The target is the CRISPR system Cms protein Csm2 from Hydrogenothermaceae.

Target sequence: MKDRDFRNQGQYQRHSEEIQKLIKKIREGQNLASVLKPEEFAKPGGYAEKIVEELRNKLKTSQLRKIFTEIKNICEVQIKKPDSSKVEIYLLYPKLAYSMGRGLMPEDFYNLMEACLNKLENGSKEDFERFLQFITAIVAYNKKYDR

Starting minibinder sequence: QDDFFARFVAFAEDNGDDEEVNQFFDDLSEDVKEAYRESRNEDETEEERRARDRRLLAALRRRFSRFIDRLKARRRRRRRR

Structure prediction before any mutation:
Amino acid sequence: MKDRDFRNQGQYQRHSEEIQKLIKKIREGQNLASVLKPEEFAKPGGYAEKIVEELRNKLKTSQLRKIFTEIKNICEVQIKKPDSSKVEIYLLYPKLAYSMGRGLMPEDFYNLMEACLNKLENGSKEDFERFLQFITAIVAYNKKYDR
Amino acid sequence: QDDFFARFVAFAEDNGDDEEVNQFFDDLSEDVKEAYRESRNEDETEEERRARDRRLLAALRRRFSRFIDRLKARRRRRRRR
């Protein structure tokens, strides 16, 4: 009989369910700024901390920081020059997919990032500002698990 | 559109090591950043920007193809050994 750890399944499913609800909200929303709320993602127990908890055993900290540094840099360029090229956003898709295929990030995180990037392809300055706040919160919570 | 990137990712997962694939991605990203640091056309229309993006993306796709060709050549050498 295969072991069935209902506590682990229940806890894992609960985090995944909340992340899936966020993904759905982003996909259905008009833009990122209207759906990503700092009071929902930045606080303890919010989305940013839950995402980091899911990643801590699946992605080395140096790899996570490298990916987020690049995303952060793209956001900063778009905030400063909103009419700049969107090509770097398109290049993130194969980069993220490669990381997921290597087991460096869970599928829920890939799907969350993909949903955000889809909205950012036509995103305003405010959308990039909100996304930058979101990834900054993720990076901040990640430091709690860094050696 | 996504089919090209999906095929690239699948081949790179099977045939590349993480260091060389990540370095390839880093080189591409730096080239894009450099191209836009050098552009100061504040009067560019949206259509002009999209045309520039299409040309840049086409050039980058050729770099994806050359990287894959390098991996294919290495796989052929390993098969002989």
């Amino acid at each position: 009989m295969k072991d069935r750890d209902f506590r682990n399944q229940g806890q894992y499913q609960r985090h995944s369910e909340e992340i899936q609800k966020l993904i759905k909200k982003i996909r259905e929303g008009q833009n990122l700024a209207s759906v990503l709320k700092p009071e929902e993602f930045a606080k303890p127990g919010g989305y940013a901390e839950k995402i980091v908890e899911e990643l801590r055993n699946k992605l080395k900290t140096s790899q996570l920081r490298k990916i987020f540094t690049e995303i952060k840099n793209i956001c900063e360029v778009q905030i400063k020059k909103p009419d700049s090229s969107k090509v770097e956003i398109y290049l993130l898709y194969p980069k993220l997919a490669y990381s997921m295929g290597r087991g460096l990030m869970p599928e829920d995180f890939y799907n969350l990032m993909e949903a955000c990037l889809n909205k950012l392809e036509n995103g305003s300055k405010e959308d990039f500002e909100r996304f930058l706040q979101f990834i900054t919160a993720i990076v901040a919570y990640n430091k709690k698990y860094d050696r | 559109q996504d089919d090209f990137f999906a095929r690239f990712v699948a081949f790179a997962e099977d045939n590349g090591d993480d260091e060389e694939v990540n370095q390839f991605f880093d080189d591409l990203s730096e080239d894009v950043k450099e191209a836009y640091r050098e552009s100061r056309n504040e009067d560019e229309t949206e259509e002009e920007r999209r045309a520039r993006d299409r040309r840049l993306l086409a050039a980058l796709r050729r770099r994806f193809s050359r990287f894959i060709d390098r991996l294919k050549a290495r796989r052929r050498r390993r098969r002989r050994r």

All structures here are computed, and every verdict on binding is a prediction drawn from a modeled interface rather than a measurement.

Swapping Glu13 to Trp, Val21 to Asp and Leu60 to Phe in the starting binder yields a candidate predicted to bind more loosely. In the starting design, binder Glu13 in helix 1 and Val21 in helix 2 rest against the target's Tyr98, while Leu60 in helix 3 rests against its Leu91. The candidate has no reliable bound pose, so its contacts cannot be read. A charge beside the tyrosine ring or the added bulk could be responsible. The starting design remains the template, the best design so far and the one on which each candidate is built.

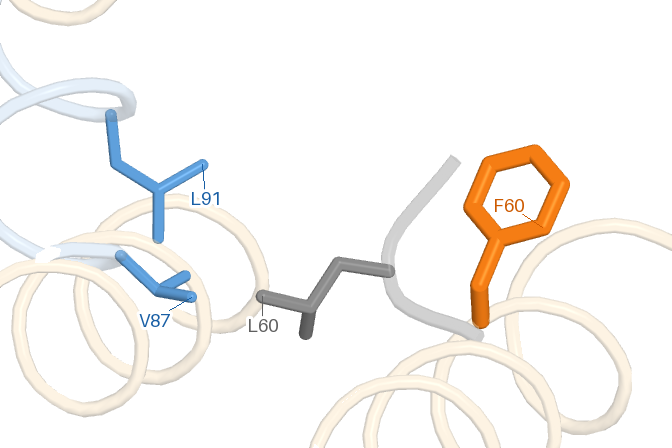
Leu60 to Phe, overlaid on the template's pose near target Val87 and Leu91, with the old side chain gray, the new one orange and target residues blue. These views use one predicted model apiece and draw its polar contacts as dashes; the text counts only contacts that most of the models share.

If the binder is given Asp53 to Ile, it is predicted to bind the target worse. From helix 3, Asp53 hydrogen bonds to the target's Ser85 and to the backbone of its Lys86. An isoleucine side chain can make neither bond, which plausibly explains why the candidate finds no dependable placement. The swap is dropped.

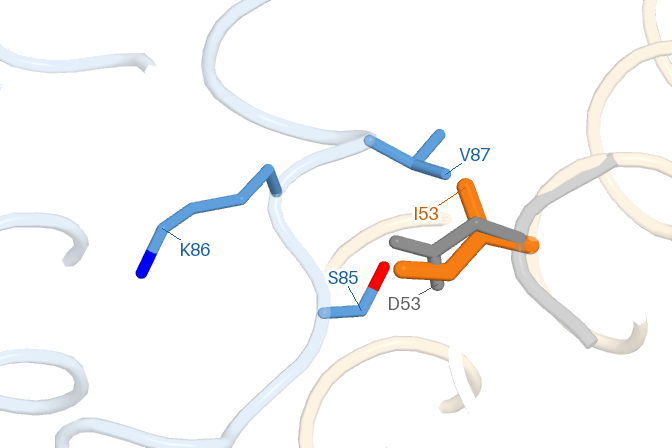
Asp53 to Ile, overlaid on the template's pose beside target Ser85, Lys86 and Val87.

The prediction for Phe5 to Ala is affinity-reducing. In helix 1, the ring of Phe5 lies against the target's Pro94, a common pairing of flat, nonpolar surfaces. With only a methyl group left, the binding pose becomes uncertain, suggesting that this template leans on that packing. Phe5 stays.

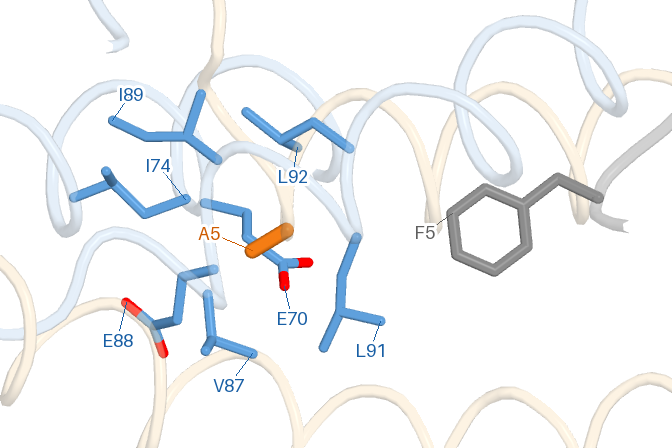
Phe5 to Ala, overlaid on the template's pose, with target residues including Glu70, Val87, Glu88 and Leu91.

In the model, Lys33 to Arg and Leu57 to Arg render the binder stickier toward the target. In helix 2, Lys33 only leans on the target's Glu88, whereas Arg33 keeps that contact and adds a salt bridge. In helix 3, Leu57 grazes the target's Val87, whereas the longer Arg57 packs against both Val87 and Tyr90. Arginine offers reach and a flat, charged tip that suits carboxylates and aromatic rings alike. Either swap could be behind the gain, and both enter the template.

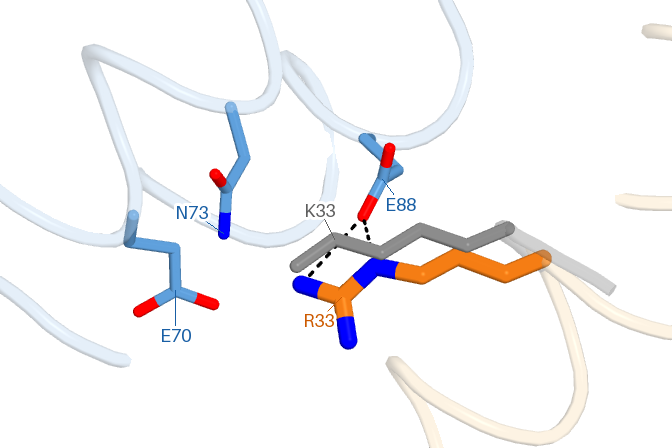
Lys33 to Arg beside target Glu70, Asn73 and Glu88.

Given Phe5 to Lys, Arg33 to Glu and Arg49 to Ala, predicted binding drops sharply. In the template, Phe5 covers the target's Tyr90 and Pro94, Arg33 pairs with its Glu88, and Arg49 in helix 3 hydrogen bonds to the backbone of its Asp83. No trustworthy pose emerges. The charge reversal is a natural suspect, since it would set one carboxylate against another, but the other swaps also remove contacting groups. None is kept.

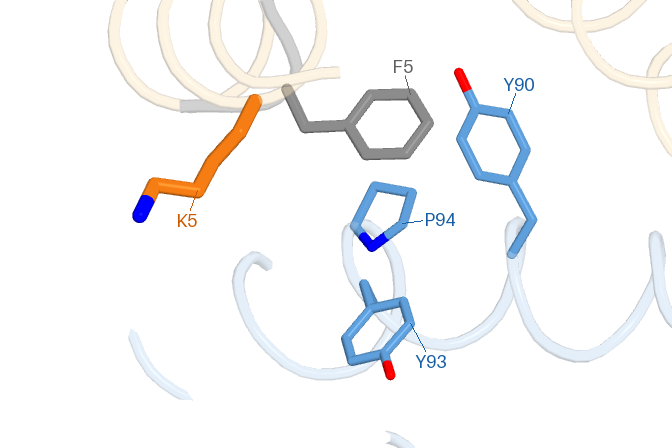
Phe5 to Lys, overlaid on the template's pose near target Tyr90, Tyr93 and Pro94.

Versus the template, the variant with Ser29 to Gly, Arg49 to Glu and Arg52 to Ile is predicted to be a far weaker binder. Ser29 in helix 2 hydrogen bonds to the target's Glu70 and Lys95, while Arg52 in helix 3 only brushes its Ser85. Glycine removes the hydroxyl and tends to loosen helices, and Glu49 would bring negative charge toward the target's Asp83. Without a credible pose these remain guesses, and the template stands.

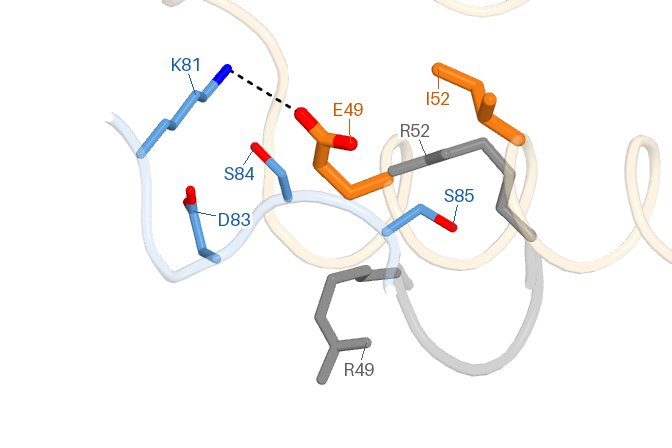
Arg49 to Glu and Arg52 to Ile near target Lys81, Asp83, Ser84 and Ser85.

Phe5 to Ile and Val21 to Phe, applied together, yield a much looser binder in the prediction. The original residues meet the target's Tyr90 and Pro94, and its Tyr98, respectively, and the candidate cannot be placed reliably. Both swaps stay hydrophobic, so shape may be the issue: a branched chain replaces a flat ring, and a large ring replaces a compact valine. Both are discarded.

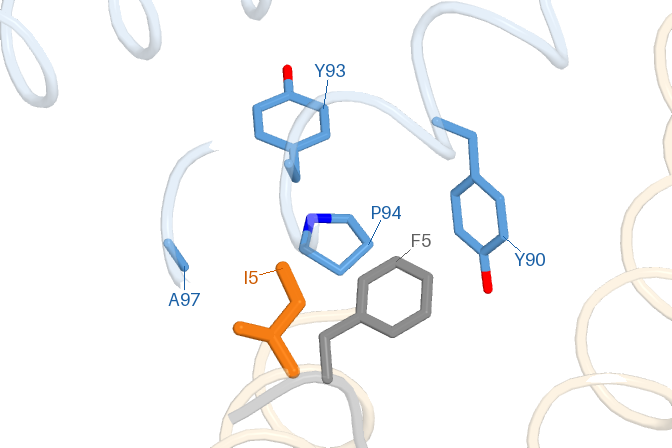
Phe5 to Ile, overlaid on the template's pose near target Tyr90, Tyr93, Pro94 and Ala97.

If the binder receives Phe25 to Ala and Tyr36 to Met, it is expected to bind far worse. Both sit in helix 2, where Phe25 spans the target's Pro94, Lys95 and Tyr98, and Tyr36 touches its Ser85 and hydrogen bonds to that residue's backbone. The modeled complex is too uncertain to interpret. Alanine would leave a broad patch uncovered, though its effect cannot be separated from that of methionine. The template is unchanged.

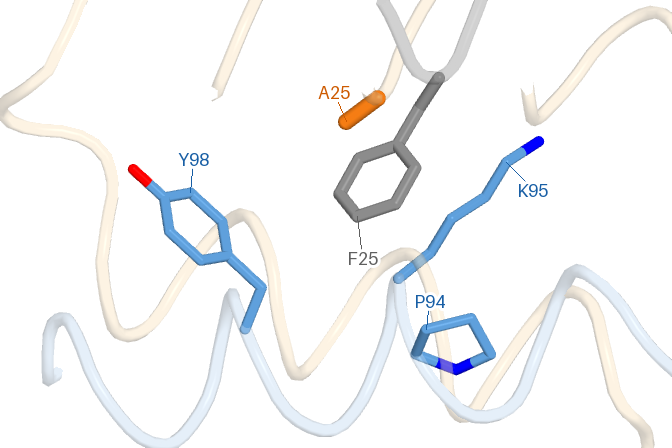
Phe25 to Ala, overlaid on the template's pose beside target Pro94, Lys95 and Tyr98.

The computed verdict on Tyr36 to His is roughly affinity-neutral. The shorter histidine loses the backbone hydrogen bond and only skims the target's Ser85. That bond therefore seems to contribute little. With no gain, the swap is not adopted.

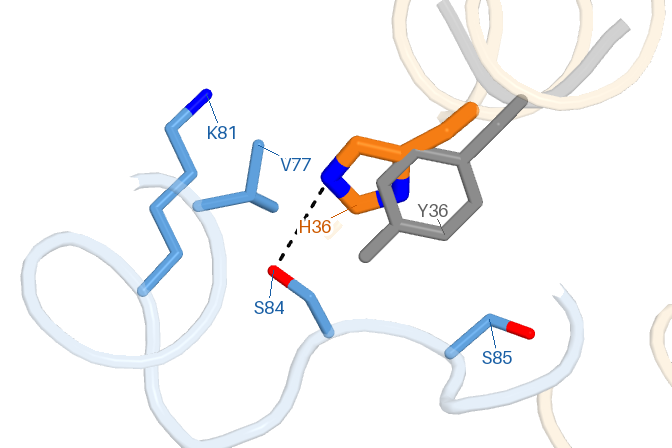
Tyr36 to His near target Val77, Lys81, Ser84 and Ser85.

Tyr36 to Leu makes the modeled binder stickier toward the target. Leucine also gives up the hydrogen bond, but it still packs against the target's Ser85. Elsewhere, binder Gly16 loses its backbone bond to target Arg102, Val32 loses its packing on target Val87, and Arg33 its packing on target Glu88. These contacts do not explain the gain, though leucine's preference for helices might contribute. Leu36 joins the template.

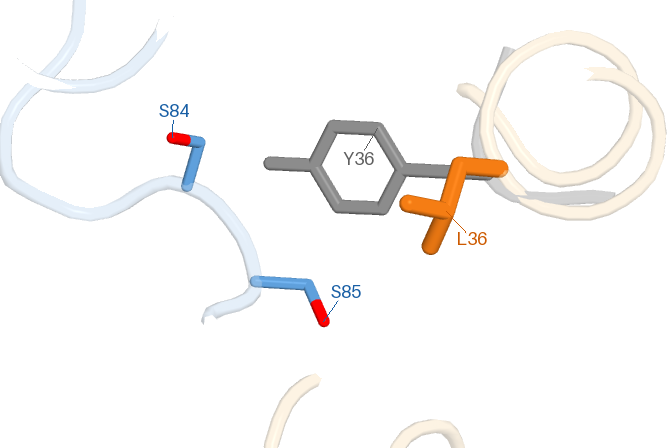
Tyr36 to Leu beside target Ser84 and Ser85.

With Glu13 to Val, Asn41 to Ile and Leu60 to Met, predicted binding rises substantially. Glu13 packs against the target's Tyr98 and Gly101 and makes a backbone hydrogen bond to its Arg102. Val13 lacks that bond but packs against all of these residues, offering an uncharged surface to the tyrosine ring. The flexible Met60 keeps leucine's contacts with the target's Tyr90 and Leu91 and also reaches its Val87. Position 41, in a loop, makes no lasting contact either way. Better nonpolar fit is a plausible reason, but the credit belongs to the set, which becomes the template.

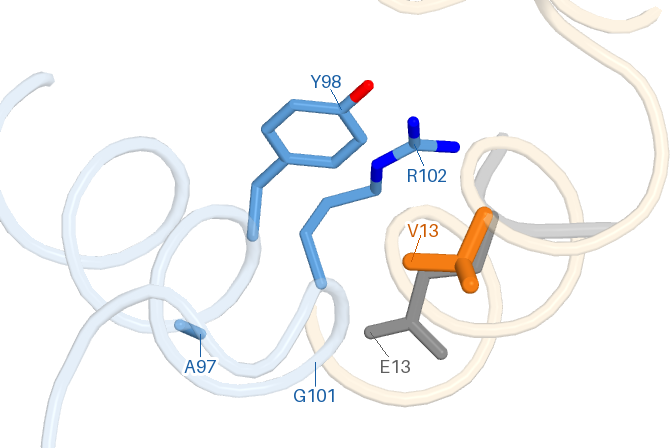
Glu13 to Val beside target Ala97, Tyr98, Gly101 and Arg102.

Compared with the template, the candidate carrying Gln1 to Ser, Asp17 to Thr and Ser29 to Thr is predicted to be the stronger binder. Position 1 stays clear of the target. In the loop after helix 1, Asp17 grazes the target's Tyr98, and Thr17 grazes its Arg102 as well. Thr29 preserves serine's hydrogen bond to the target's Lys95 while adding a methyl group, and binder Arg33 regains its packing on target Glu88. These modest shifts single out no cause, and all three swaps are carried forward.

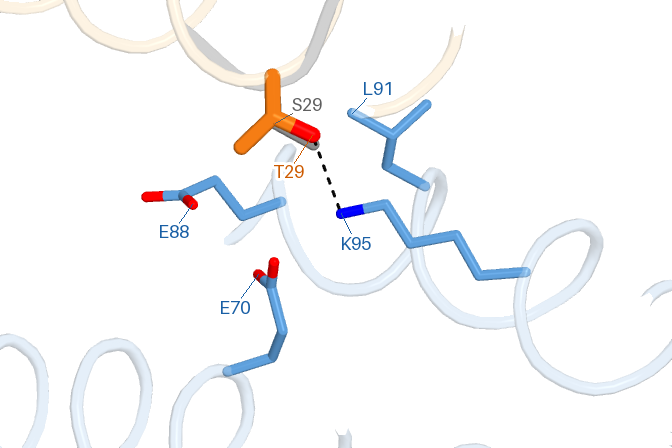
Ser29 to Thr among target Glu70, Glu88, Leu91 and Lys95.

Phe25 to Leu, Arg49 to Lys and Arg55 to Ser together yield a binder expected to hold the target more loosely. Leu25 still touches the target's Lys95 but no longer covers its Pro94 and Tyr98. Position 49 only brushes the target's Asp83 with either side chain, and position 55 in helix 3 has no stable contact. Packing on target Val87 also passes from binder Leu36 to Asp53. The missing ring is the likeliest cause, and the template is retained.

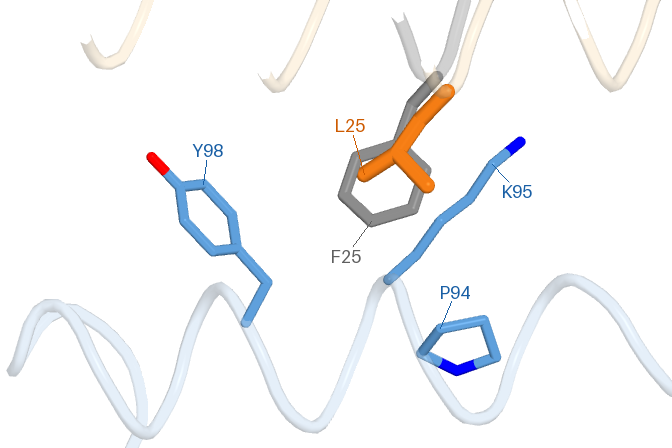
Phe25 to Leu beside target Pro94, Lys95 and Tyr98.

If given Phe25 to Leu, Arg55 to Ser and Ala59 to Leu, the binder is predicted to bind worse. Leu25 again reaches only the target's Lys95, and neither helix 3 swap engages the target. Binder Val13 gains packing on target Arg102, while Gly16 loses its backbone bond there. The pattern again points to position 25, although Ser55 is also common to both candidates. These swaps are set aside.

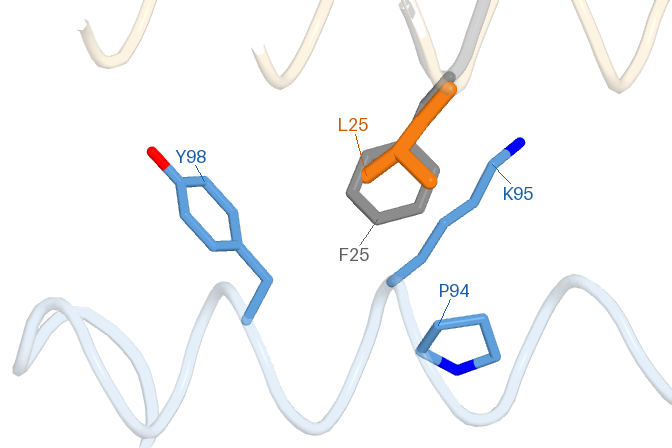
Phe25 to Leu with target Pro94, Lys95 and Tyr98.

The forecast for Gln23 to Arg is about affinity-neutral. This helix 2 position makes no persistent target contact with either side chain, so the added charge apparently has no partner. The template keeps Gln23.

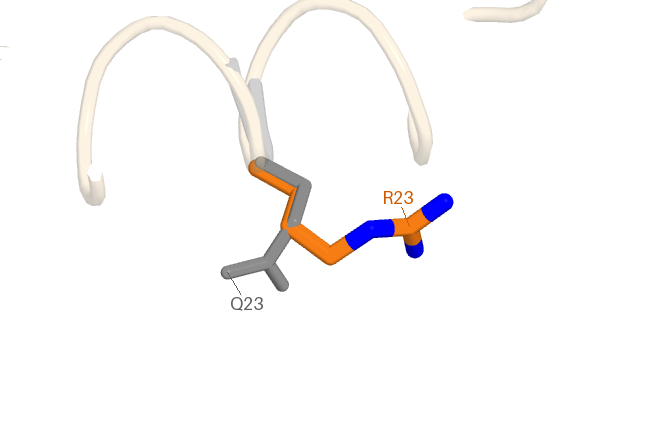
Gln23 to Arg, with no target residue near enough to be drawn.

In the model, Gln23 to Arg, Arg49 to Lys and Arg74 to Glu leave the binder about as sticky as before. Position 23 and position 74, far along helix 3, lie off the interface, and Lys49 skims the target's Asp83 just as arginine does. Even a charge reversal seems tolerated away from the target, and Lys49 now looks an unlikely cause of the earlier loss. Nothing is carried forward.

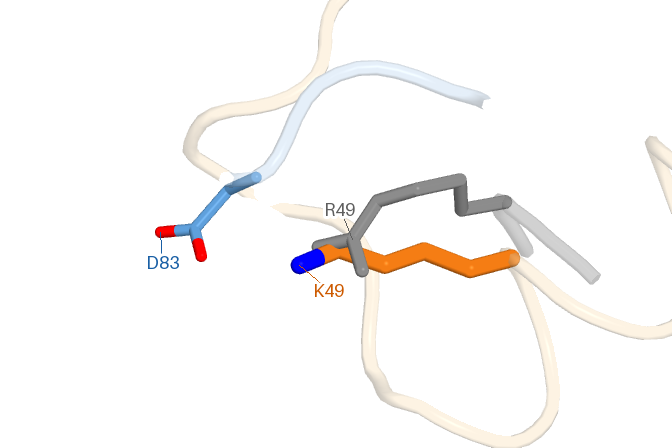
Arg49 to Lys near target Asp83.

Given Phe25 to Leu, Leu56 to Val and Asp69 to Ala, expected binding drops. Leu25 once more leaves the target's Pro94 and Tyr98 uncovered. In helix 3, Val56 keeps leucine's contact with target Val87, and position 69 has no steady partner. Among other shifts, binder Phe5 and Arg61 lose their contacts with target Tyr90. Phe25 to Leu is never tested alone, but a loss without Ser55 strengthens the case that the ring matters. The template stays.

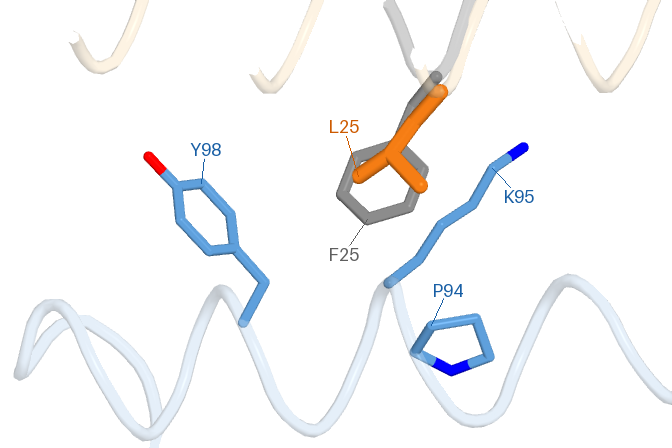
Phe25 to Leu shown against target Pro94, Lys95 and Tyr98.

Versus the template, the variant with Phe5 to Ala and Arg79 to Ala is expected to be about as good a binder. Ala5 gives up the ring's packing on the target's Tyr90, Tyr93 and Pro94, and position 79, near the binder's end, has no steady contact. Binder Val9 moves onto target Pro94 and Asp53 onto target Val87, while Leu36 loses Val87 and Arg61 loses its bond to target Tyr90. Phe5 to Ala is predicted to weaken the starting design, so the improved interface may now depend less on this ring, although Ala79 could play a part. Neither swap is adopted.

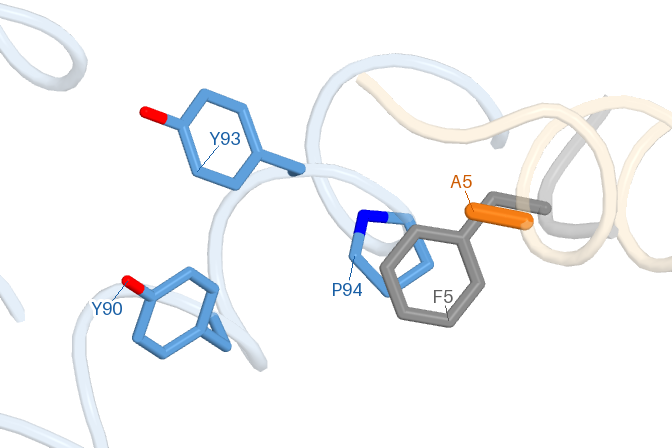
Phe5 to Ala near target Tyr90, Tyr93 and Pro94.

The best design overall carries Gln1 to Ser, Glu13 to Val, Asp17 to Thr, Ser29 to Thr, Lys33 to Arg, Tyr36 to Leu, Asn41 to Ile, Leu57 to Arg and Leu60 to Met. It is predicted to bind far better than the start, with a confidently modeled interface.

Final sequence: SDDFFARFVAFAVDNGTDEEVNQFFDDLTEDVREALRESRIEDETEEERRARDRRLRAAMRRRFSRFIDRLKARRRRRRRR

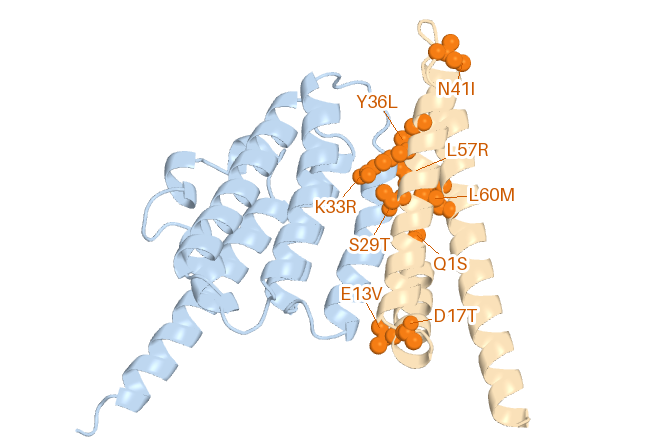
The final complex, with the target pale blue, the binder pale orange and side chains that differ from the start shown as orange spheres.

The predictions favor a binder that covers the target's helical surface from Val87 to Tyr98 with well-fitted nonpolar side chains. Binder position 25 appears to need an aromatic ring across target Pro94, Lys95 and Tyr98, with compact valines at 9, 13 and 21 also meeting Tyr98. Binder Leu36, Leu56, Met60 and Phe64 cover the stretch from target Ser85 to Pro94, while Phe5 seems to matter less once the rest is improved.

Around this patch, the favored design places polar partners: binder Arg33 against target Glu70 and Glu88, Asp18 against target Tyr98 and Arg102, a hydroxyl at 29 for target Lys95, Asp53 for target Ser85, and Arg57 and Arg61 along target Tyr90. The predictions argue against shrinking Phe25 or making position 53 hydrophobic. Less certainly, since these swaps come only in groups, they argue against acid at 33 or 49, glycine at 29, charge or bulk at 21, and large rings at 13 or 60. Changing charges away from the interface, as at 23 and 74, is expected to do little.